Client: My starting design is a 69-residue minibinder against a MarR family transcriptional regulator from Kordiimonas. How does it sit?

Target: MAACCKLLFCILYGDKSQNQARQAVGNKEFLQELTNVFKRSYPGLTAEAIICFMVAANEKDPTVGDVARVVGMTEPMVYQHLSTLTSAGAGLVGLVNTGDGRNIVQLTPEGEQLAASLNQAVS

Starting design: SMTLIRRFVSLARLHVGYPALKAGRMTLAEIEREYNDYRRRPGQPPVRVTEDLLREGSELYNDFVRMVA

A model of the two together, with the target as the first chain:
């Protein structure tokens, strides 16, 4: 709790100065804990797949194009990584076609549960 | 307001910005605007994005990639 609140505090107030902005980036301990959660339950996921999942968890119904812009990948690359997250793989996301050729990335119940546990794991 | 997932995605955004800056594809001002547009929340002041912040963020992001590999 205290370490988690301190990191969130630094991110918010780091937005106001160079030194605080550097602290807002975080540290390796935070990243190691995130890695441990994924490696324990989904050891086959790549970093790229994890990033795509995290964007889908952070956005409300993003299109694949929205995910691609956020993570700096092409849409084909995002589709490749998402394939490891769907029911064919980890089962953490689903793709929903909007009827105009775009796909929305939505978390499954398992994906929602993982996102919730990630926020708890750092407290 | 800020979740740990949002913090991680913000880190990924810094990693996108650093190569763009170094390649000359974007200026710091353009990167800063896109970063703040992504983070947009009512009442929050914009984040100042410097080259040092981009480099540090990109290095931490690459550390994450190595940890998962």
């Amino acid at each position: 709790m205290a370490a988690c609140c301190k990191l969130l505090f630094c991110i918010l107030y780091g937005d106001k100065s160079q030194n605080q902005a550097r602290q807002a980036v975080g540290n390796k301990e935070f990243l190691q804990e995130l890695t441990n959660v994924f490696k324990r339950s989904y050891p086959g996921l790549t970093a790229e797949a994890i990033i795509c999942f995290m964007v889908a968890a952070n956005e409300k119904d993003p299109t694949v194009g929205d995910v691609a812009r956020v993570v700096g990948m092409t849409e084909p690359m995002v589709y490749q990584h998402l394939s490891t997250l769907t029911s064919a793989g980890a089962g953490l996301v689903g793709l929903v076609n909007t009827g105009d050729g775009r796909n929305i990335v939505q978390l499954t119940p398992e994906g929602e549960q993982l996102a919730a546990s990630l926020n708890q794991a750092v407290s | 307001s800020m979740t740990l997932i949002r913090r991680f995605v913000s880190l990924a955004r810094l990693h996108v910005g650093y190569p763009a800056l170094k390649a000359g594809r974007m200026t710091l001002a353009e990167i800063e605007r896109e970063y703040n547009d992504y983070r947009r929340r009512p009442g929050q002041p914009p984040v100042r994005v410097t080259e040092d912040l981009l480099r540090e963020g990109s290095e931490l992001y690459n550390d994450f990639v190595r940890m998962v590999a």

Consultant: All structures and outcomes here come from computed models of the interface, not from measurements. On binder helix 1, Leu4, Ile5, Phe8 and Val9 cover a largely hydrophobic target surface that includes Phe30, Leu31, Leu34, Ile51 and Met54. Helix 3 adds Phe64, Met67 and Val68 around target Leu31, Ala47 and Ile50, while Tyr38 on helix 2 hydrogen-bonds to target Asn58 and Glu59.

Client: Taking the best design so far as the baseline in each round, what is expected of Val9His?

Consultant: Binding is likely much impaired. Valine rests against target Met54, Val55 and Asn58, whereas histidine keeps only Asn58. The binder shifts, and its Arg13 loses hydrogen bonds to the target backbone. A larger, polar ring probably fits this spot poorly.

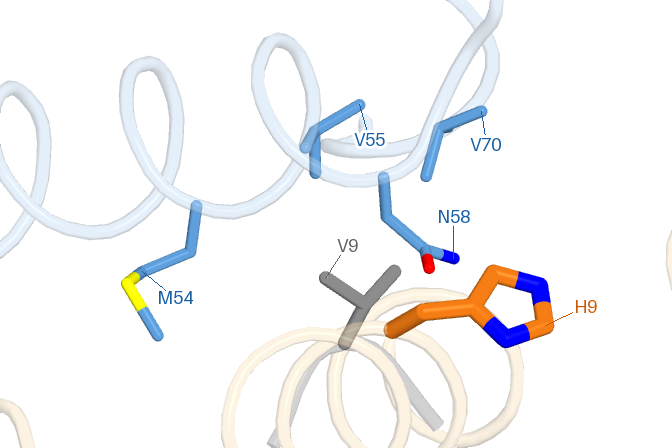
Val9His beside target Met54, Val55 and Asn58, with the old side chain gray, the new one orange and target residues blue. Dashes in these pictures mark polar contacts in a single prediction; some don't hold up in repeat predictions, and the text doesn't count them.

Client: Up, down or flat after Leu4Phe?

Consultant: Flat, as predicted binding goes. The ring keeps target Phe30 and Val122 and reaches Leu34, Met54 and Leu118. However, the pose moves and binder Val16 leaves target Gly72, which may offset the added packing.

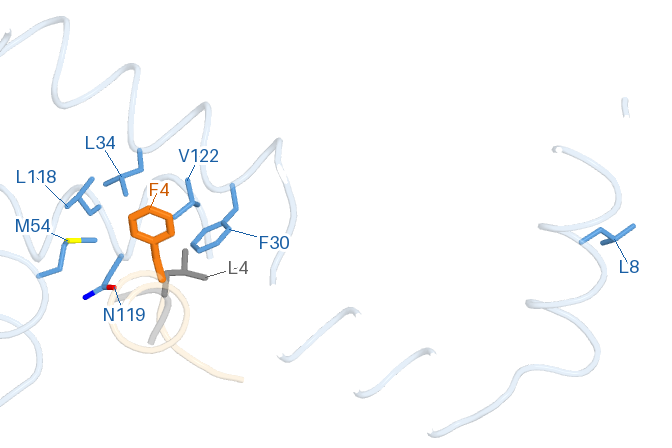
Leu4Phe among target Phe30, Leu34, Leu118 and Val122.

Client: What happens with Ile5Gly+Phe8Asn+Glu56Trp?

Consultant: Predicted binding gets far weaker. Ile5 and Phe8 both cover target Met54 and nearby hydrophobic residues, but neither replacement holds a steady contact. On helix 3, Trp56 finds target Tyr13 and Gly14 in a shifted pose. Stripping out two hydrophobic side chains is the likely cause, though the edits aren't separated.

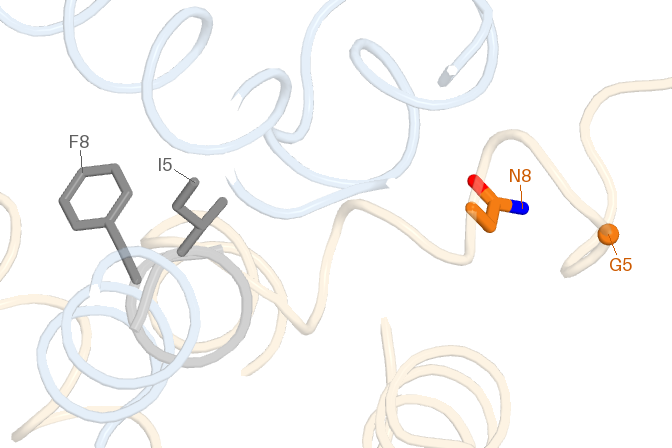
Phe8Asn and Ile5Gly, with the old binder laid onto the new pose.

Client: Is Leu4Ala an improvement?

Consultant: Yes, a predicted improvement, and it becomes the baseline. Alanine still touches target Phe30 and Val122 and keeps the backbone hydrogen bond to Asn119. The binder resettles, bringing its Leu11 against target Asn27 and Phe30. That repositioning may matter more than the side chain's own contacts.

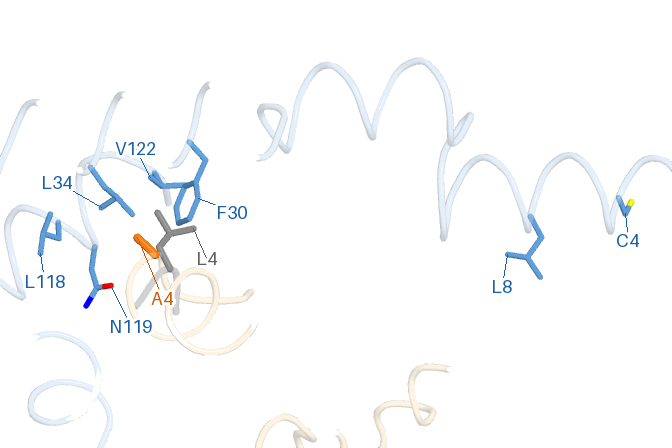
Leu4Ala beside target Phe30, Asn119 and Val122.

Client: Would I regret ordering Leu60Phe?

Consultant: Not really; modelled binding is about unchanged, so the baseline keeps leucine. This helix 3 position already meets target Asn27 and Leu31, and the ring adds Phe30. Binder Leu11 meanwhile loses target Asn27 and Phe30, so it looks like a trade.

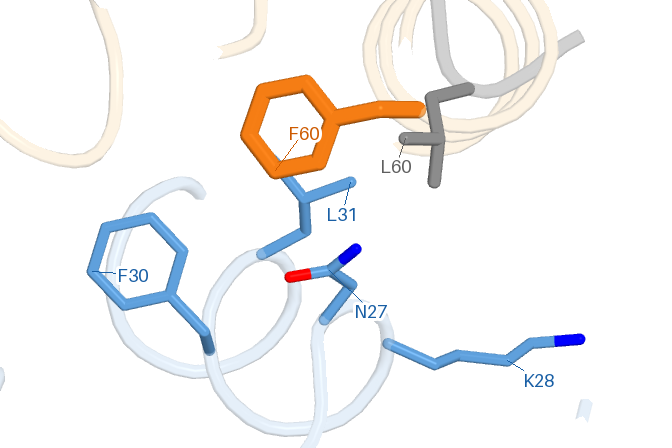
Leu60Phe near target Asn27, Phe30 and Leu31.

Client: Does binding go down after Ala4Met+Arg7Lys+Val16Ala?

Consultant: Yes, it is predicted to drop sharply. Methionine reaches target Leu34 and Leu118, but the pose shifts and binder positions 4 and 5 lose their backbone hydrogen bonds to target Asn119. Lysine lacks arginine's bonds to target Val25 and Asn27, and Ala16 lets go of target Val71 and Gly72. Any of these could contribute.

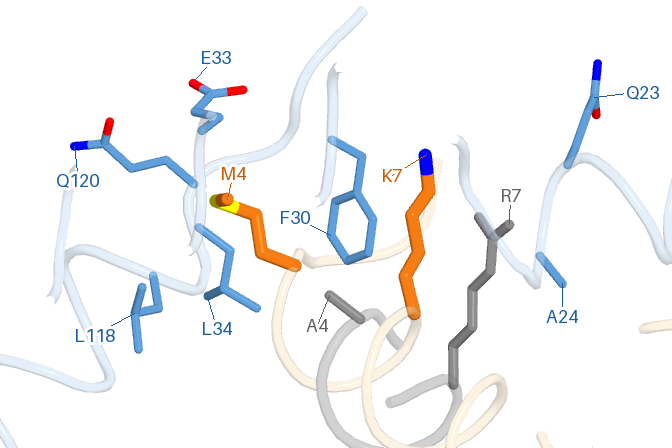
Ala4Met and Arg7Lys with target Phe30, Glu33, Leu34 and Leu118.

Client: What is the expected outcome of Val9Arg?

Consultant: Likely far weaker than the baseline. Like histidine, arginine keeps target Asn58 but gives up Met54 and Val55. A long, charged side chain seems a poor substitute for compact hydrophobic packing.

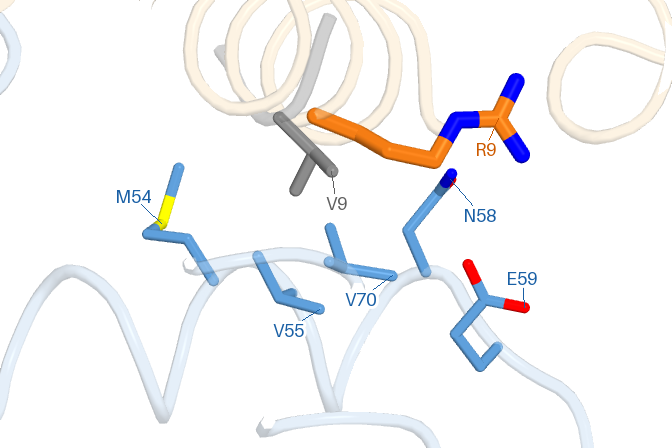
Val9Arg beside target Met54, Val55 and Asn58.

Client: Which way does binding move with Phe8Trp?

Consultant: Far down, in the model. Phenylalanine sits among target Phe30, Leu31, Leu34, Ile51 and Met54. Tryptophan loses Leu31, and binder Leu11 and Phe64 shed contacts too, suggesting that the bigger ring disturbs the packing around it.

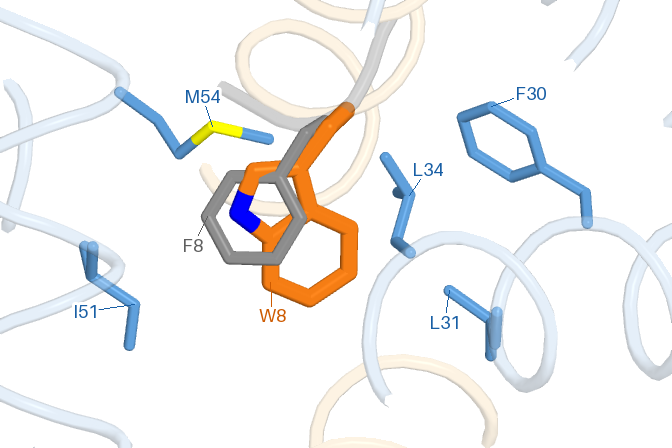
Phe8Trp among target Phe30, Leu31, Leu34, Ile51 and Met54.

Client: What if we go with Phe8Leu+Arg13Met+Val16Tyr?

Consultant: Computed binding gets much weaker. Leucine falls short of target Phe30 and Leu31. Methionine touches target Val70 but cannot make arginine's hydrogen bond to its backbone, while tyrosine keeps valine's partners. The pose also moves. An underfilled pocket at position 8 is plausible, but this round doesn't isolate it.

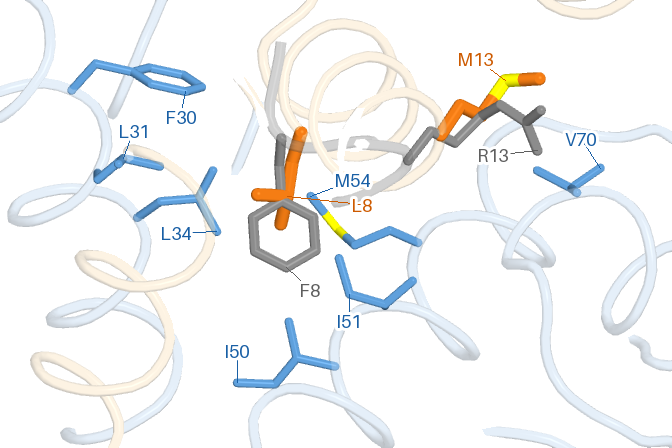
Phe8Leu and Arg13Met with target Phe30, Leu31, Ile51 and Val70.

Client: Does Ala4Met+Val16Ala+Lys22Arg improve binding?

Consultant: No, it is a large predicted regression. Methionine again adds target Leu34 and Leu118 while the backbone bonds to Asn119 disappear. Ala16 only grazes the target's Val71 and Gly72, and binder position 22 stays off the interface. Suspicion falls on Ala4Met, Val16Ala or both.

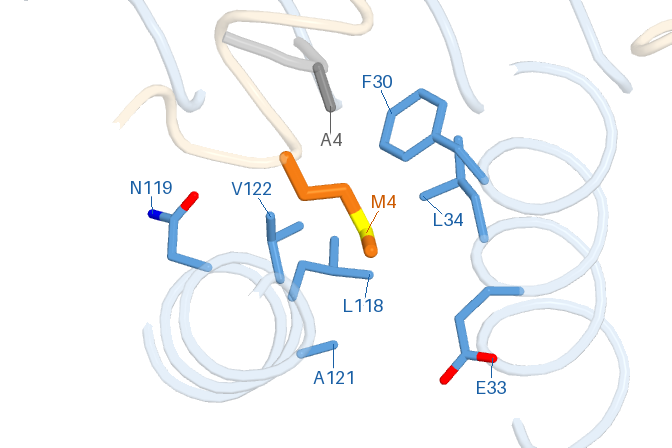
Ala4Met among target Phe30, Leu34, Leu118 and Asn119.

Client: Is Ala12Val an order I'd regret?

Consultant: No, it improves predicted binding and joins Ala4 in the baseline. Ala12 has no steady contact in the Leu4Ala design, whereas valine reaches target Ile51. Binder Leu11 also moves onto target Leu31. The two extra methyl groups probably fill a small hydrophobic gap beside helix 1.

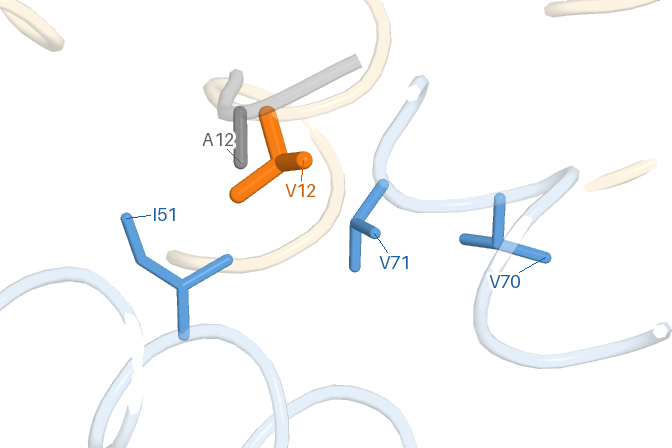
Ala12Val near target Ile51, Val70 and Val71.

Client: Does binding fall with Lys22Arg alone?

Consultant: No, it is expected to stay level, and Lys22 remains. The swap preserves the charge at the far end of helix 1, where neither side chain settles against the target.

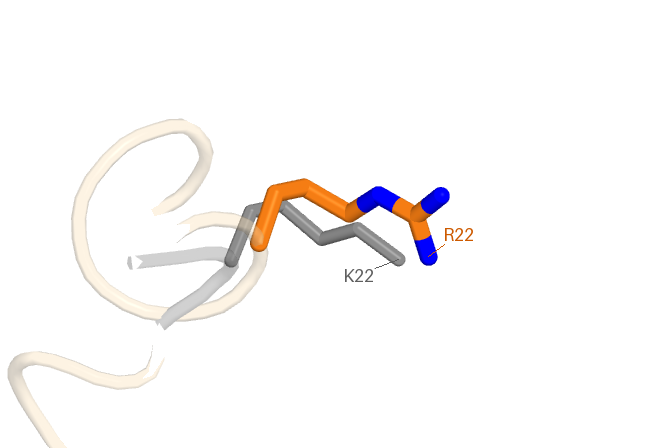
Lys22Arg, with no target residue close enough to draw.

Client: How should Arg7Lys compare with the baseline?

Consultant: Likely comparable, so Arg7 stays. Lysine retains target Phe30 and a hydrogen bond to the Ser123 backbone, but loses Leu12 and the bonds to Val25 and Asn27. Those bonds may be worth little because water can replace them.

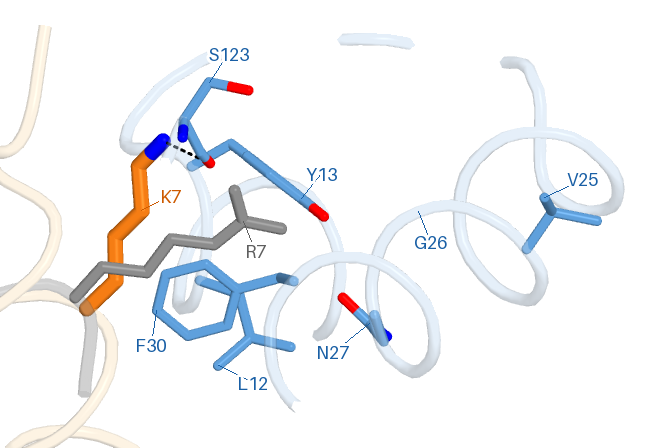
Arg7Lys with target Val25, Asn27, Phe30 and Ser123.

Client: Tyr61Trp: up, down or flat?

Consultant: Down, by prediction. On helix 3, tyrosine leans on target Ile51, and tryptophan adds Ala47. The binder shifts, though, parting its Tyr38 from target Glu59 and its Asp63 from packing against target Lys28. Accommodating the larger ring may cost more than it gains.

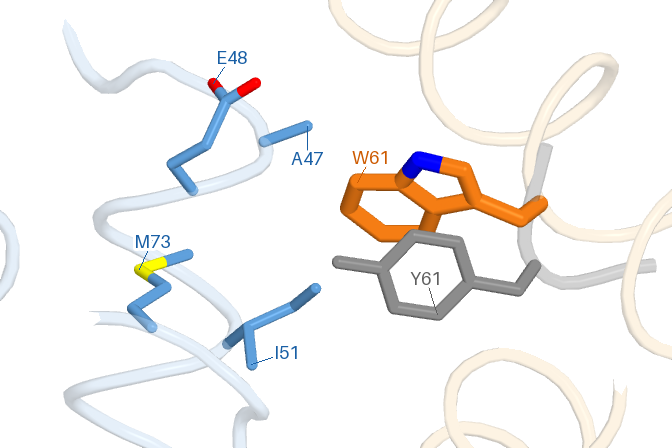
Tyr61Trp beside target Ala47, Glu48 and Ile51.

Client: What happens to binding with Arg6Tyr?

Consultant: Nothing much in the model, and the baseline stands. Both side chains merely brush target Asn58 from helix 1, so trading a charge for a ring has little to act on.

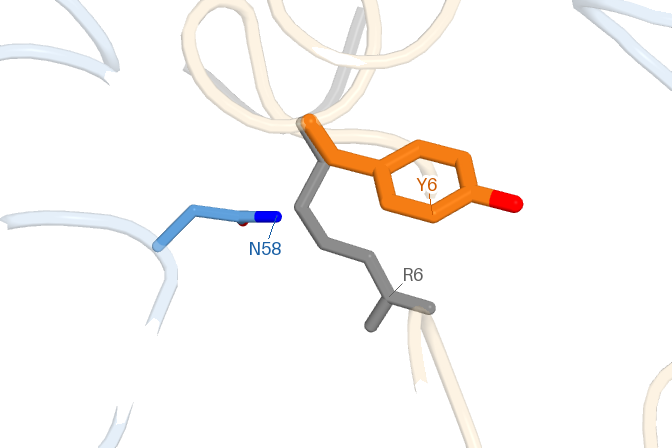
Arg6Tyr near target Asn58.

Client: Is Arg6Glu+Leu11Ile+Pro42Ile an improvement?

Consultant: Yes, a computed improvement, and all three edits enter the baseline. Their own contacts don't explain it: Glu6 still only brushes target Asn58, Ile11 touches target Leu31 less than leucine does, and position 42 on helix 2 stays clear. Elsewhere, target Glu59 leaves binder Tyr38 and forms a salt bridge with binder Arg13. That may help, but no single edit can take the credit.

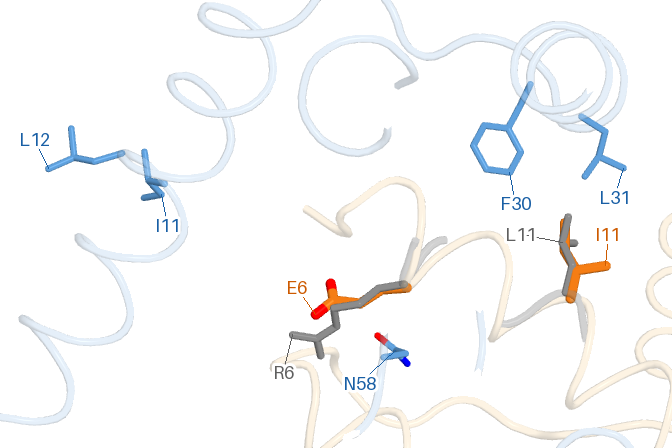
Leu11Ile and Arg6Glu with target Phe30, Leu31 and Asn58.

Client: Would I regret Arg7Ser?

Consultant: Not really; expected binding is about the same, though the edit isn't kept. Serine still touches target Phe30 while dropping the hydrogen bonds to Val25, Asn27 and Ser123. As with lysine, this suggests those bonds add little.

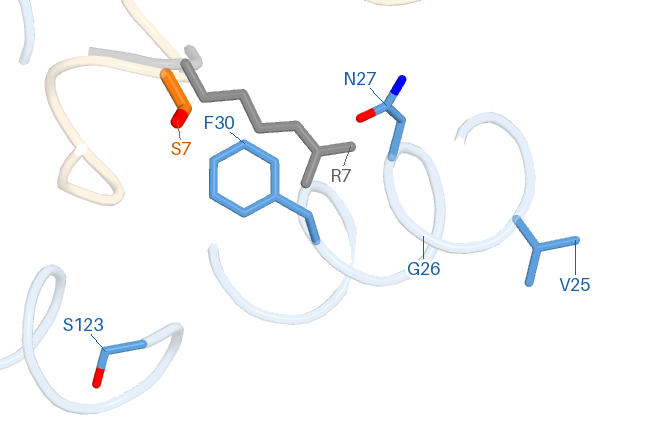
Arg7Ser near target Val25, Asn27, Phe30 and Ser123.

Client: Does Ala4Arg lower binding?

Consultant: No, the prediction stays level, and Ala4 remains. Arginine keeps target Phe30 and the backbone bond to Asn119, loses Val122, and adds contacts including a salt bridge with Glu33. The cost of ordering and desolvating a long side chain may cancel those gains. Size alone evidently doesn't govern this position.

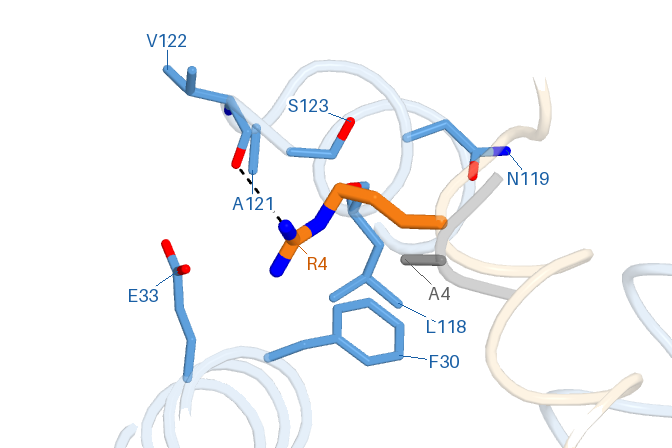
Ala4Arg with target Phe30, Glu33, Leu118 and Asn119.

Client: What is expected of Val9Trp+Tyr61Val+Phe64Val?

Consultant: Binding is likely severely impaired. Tryptophan adds target Met54 and Val70, but on helix 3, Val61 loses target Ile51 and Val64 keeps only target Leu31, giving up Ala47, Ile50 and Ile51. Binder Val12 also comes off target Ile51. Crowding at position 9, thinner helix 3 packing or both could be responsible.

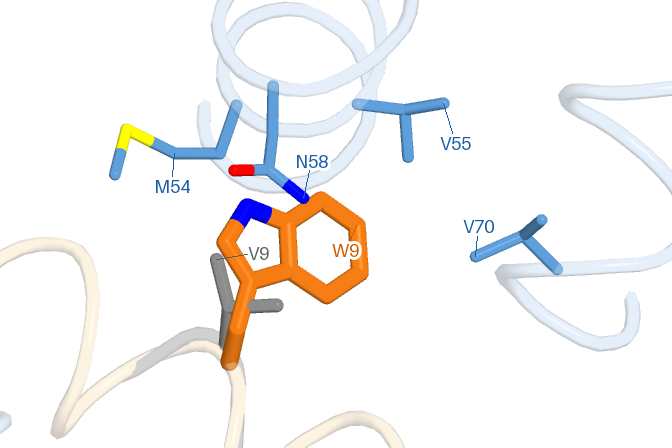
Val9Trp beside target Met54, Val55, Asn58 and Val70, with the old binder laid onto the new pose.

Client: Which design comes out best overall?

Consultant: The one carrying Leu4Ala+Arg6Glu+Leu11Ile+Ala12Val+Pro42Ile. It is predicted to bind far better than the start, and its interface is modelled with confidence.

Final design: SMTAIERFVSIVRLHVGYPALKAGRMTLAEIEREYNDYRRRIGQPPVRVTEDLLREGSELYNDFVRMVA

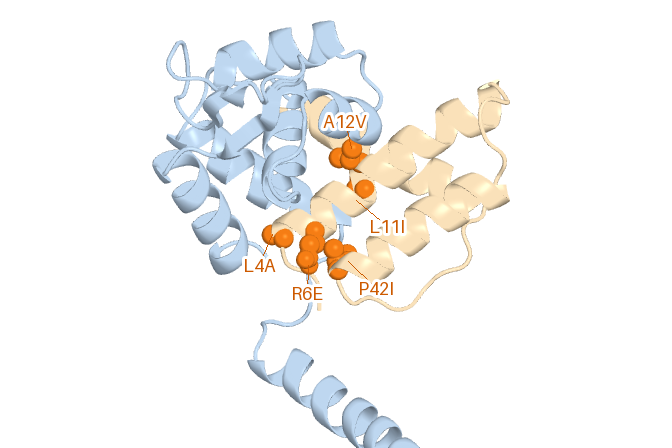
The whole final complex, with the target pale blue, the binder pale orange and side chains that differ from the start as orange spheres.

Client: So what does this target want from a binder?

Consultant: The predictions favor closely fitted hydrophobic side chains on helix 1: Phe8 among target Phe30, Leu31, Leu34, Ile51 and Met54, a compact Val9 against target Val55 and Asn58, and Val12 on target Ile51. On helix 3, they prefer tyrosine to tryptophan at position 61. Binder Ile5, Val16 and Phe64 also look worth keeping, though that evidence comes from combined edits.

Around this core, the favored design holds backbone hydrogen bonds from positions 4 and 5 to target Asn119, and a salt bridge from Arg13 to target Glu59. Alanine or arginine serves at position 4, and positions 6, 7, 22 and 60 tolerate the substitutions tried. The models argue against bulky or polar residues at position 9, resizing Phe8, and trimming several hydrophobic anchors together. They also give little reason to add bulk for a new contact when it displaces contacts elsewhere.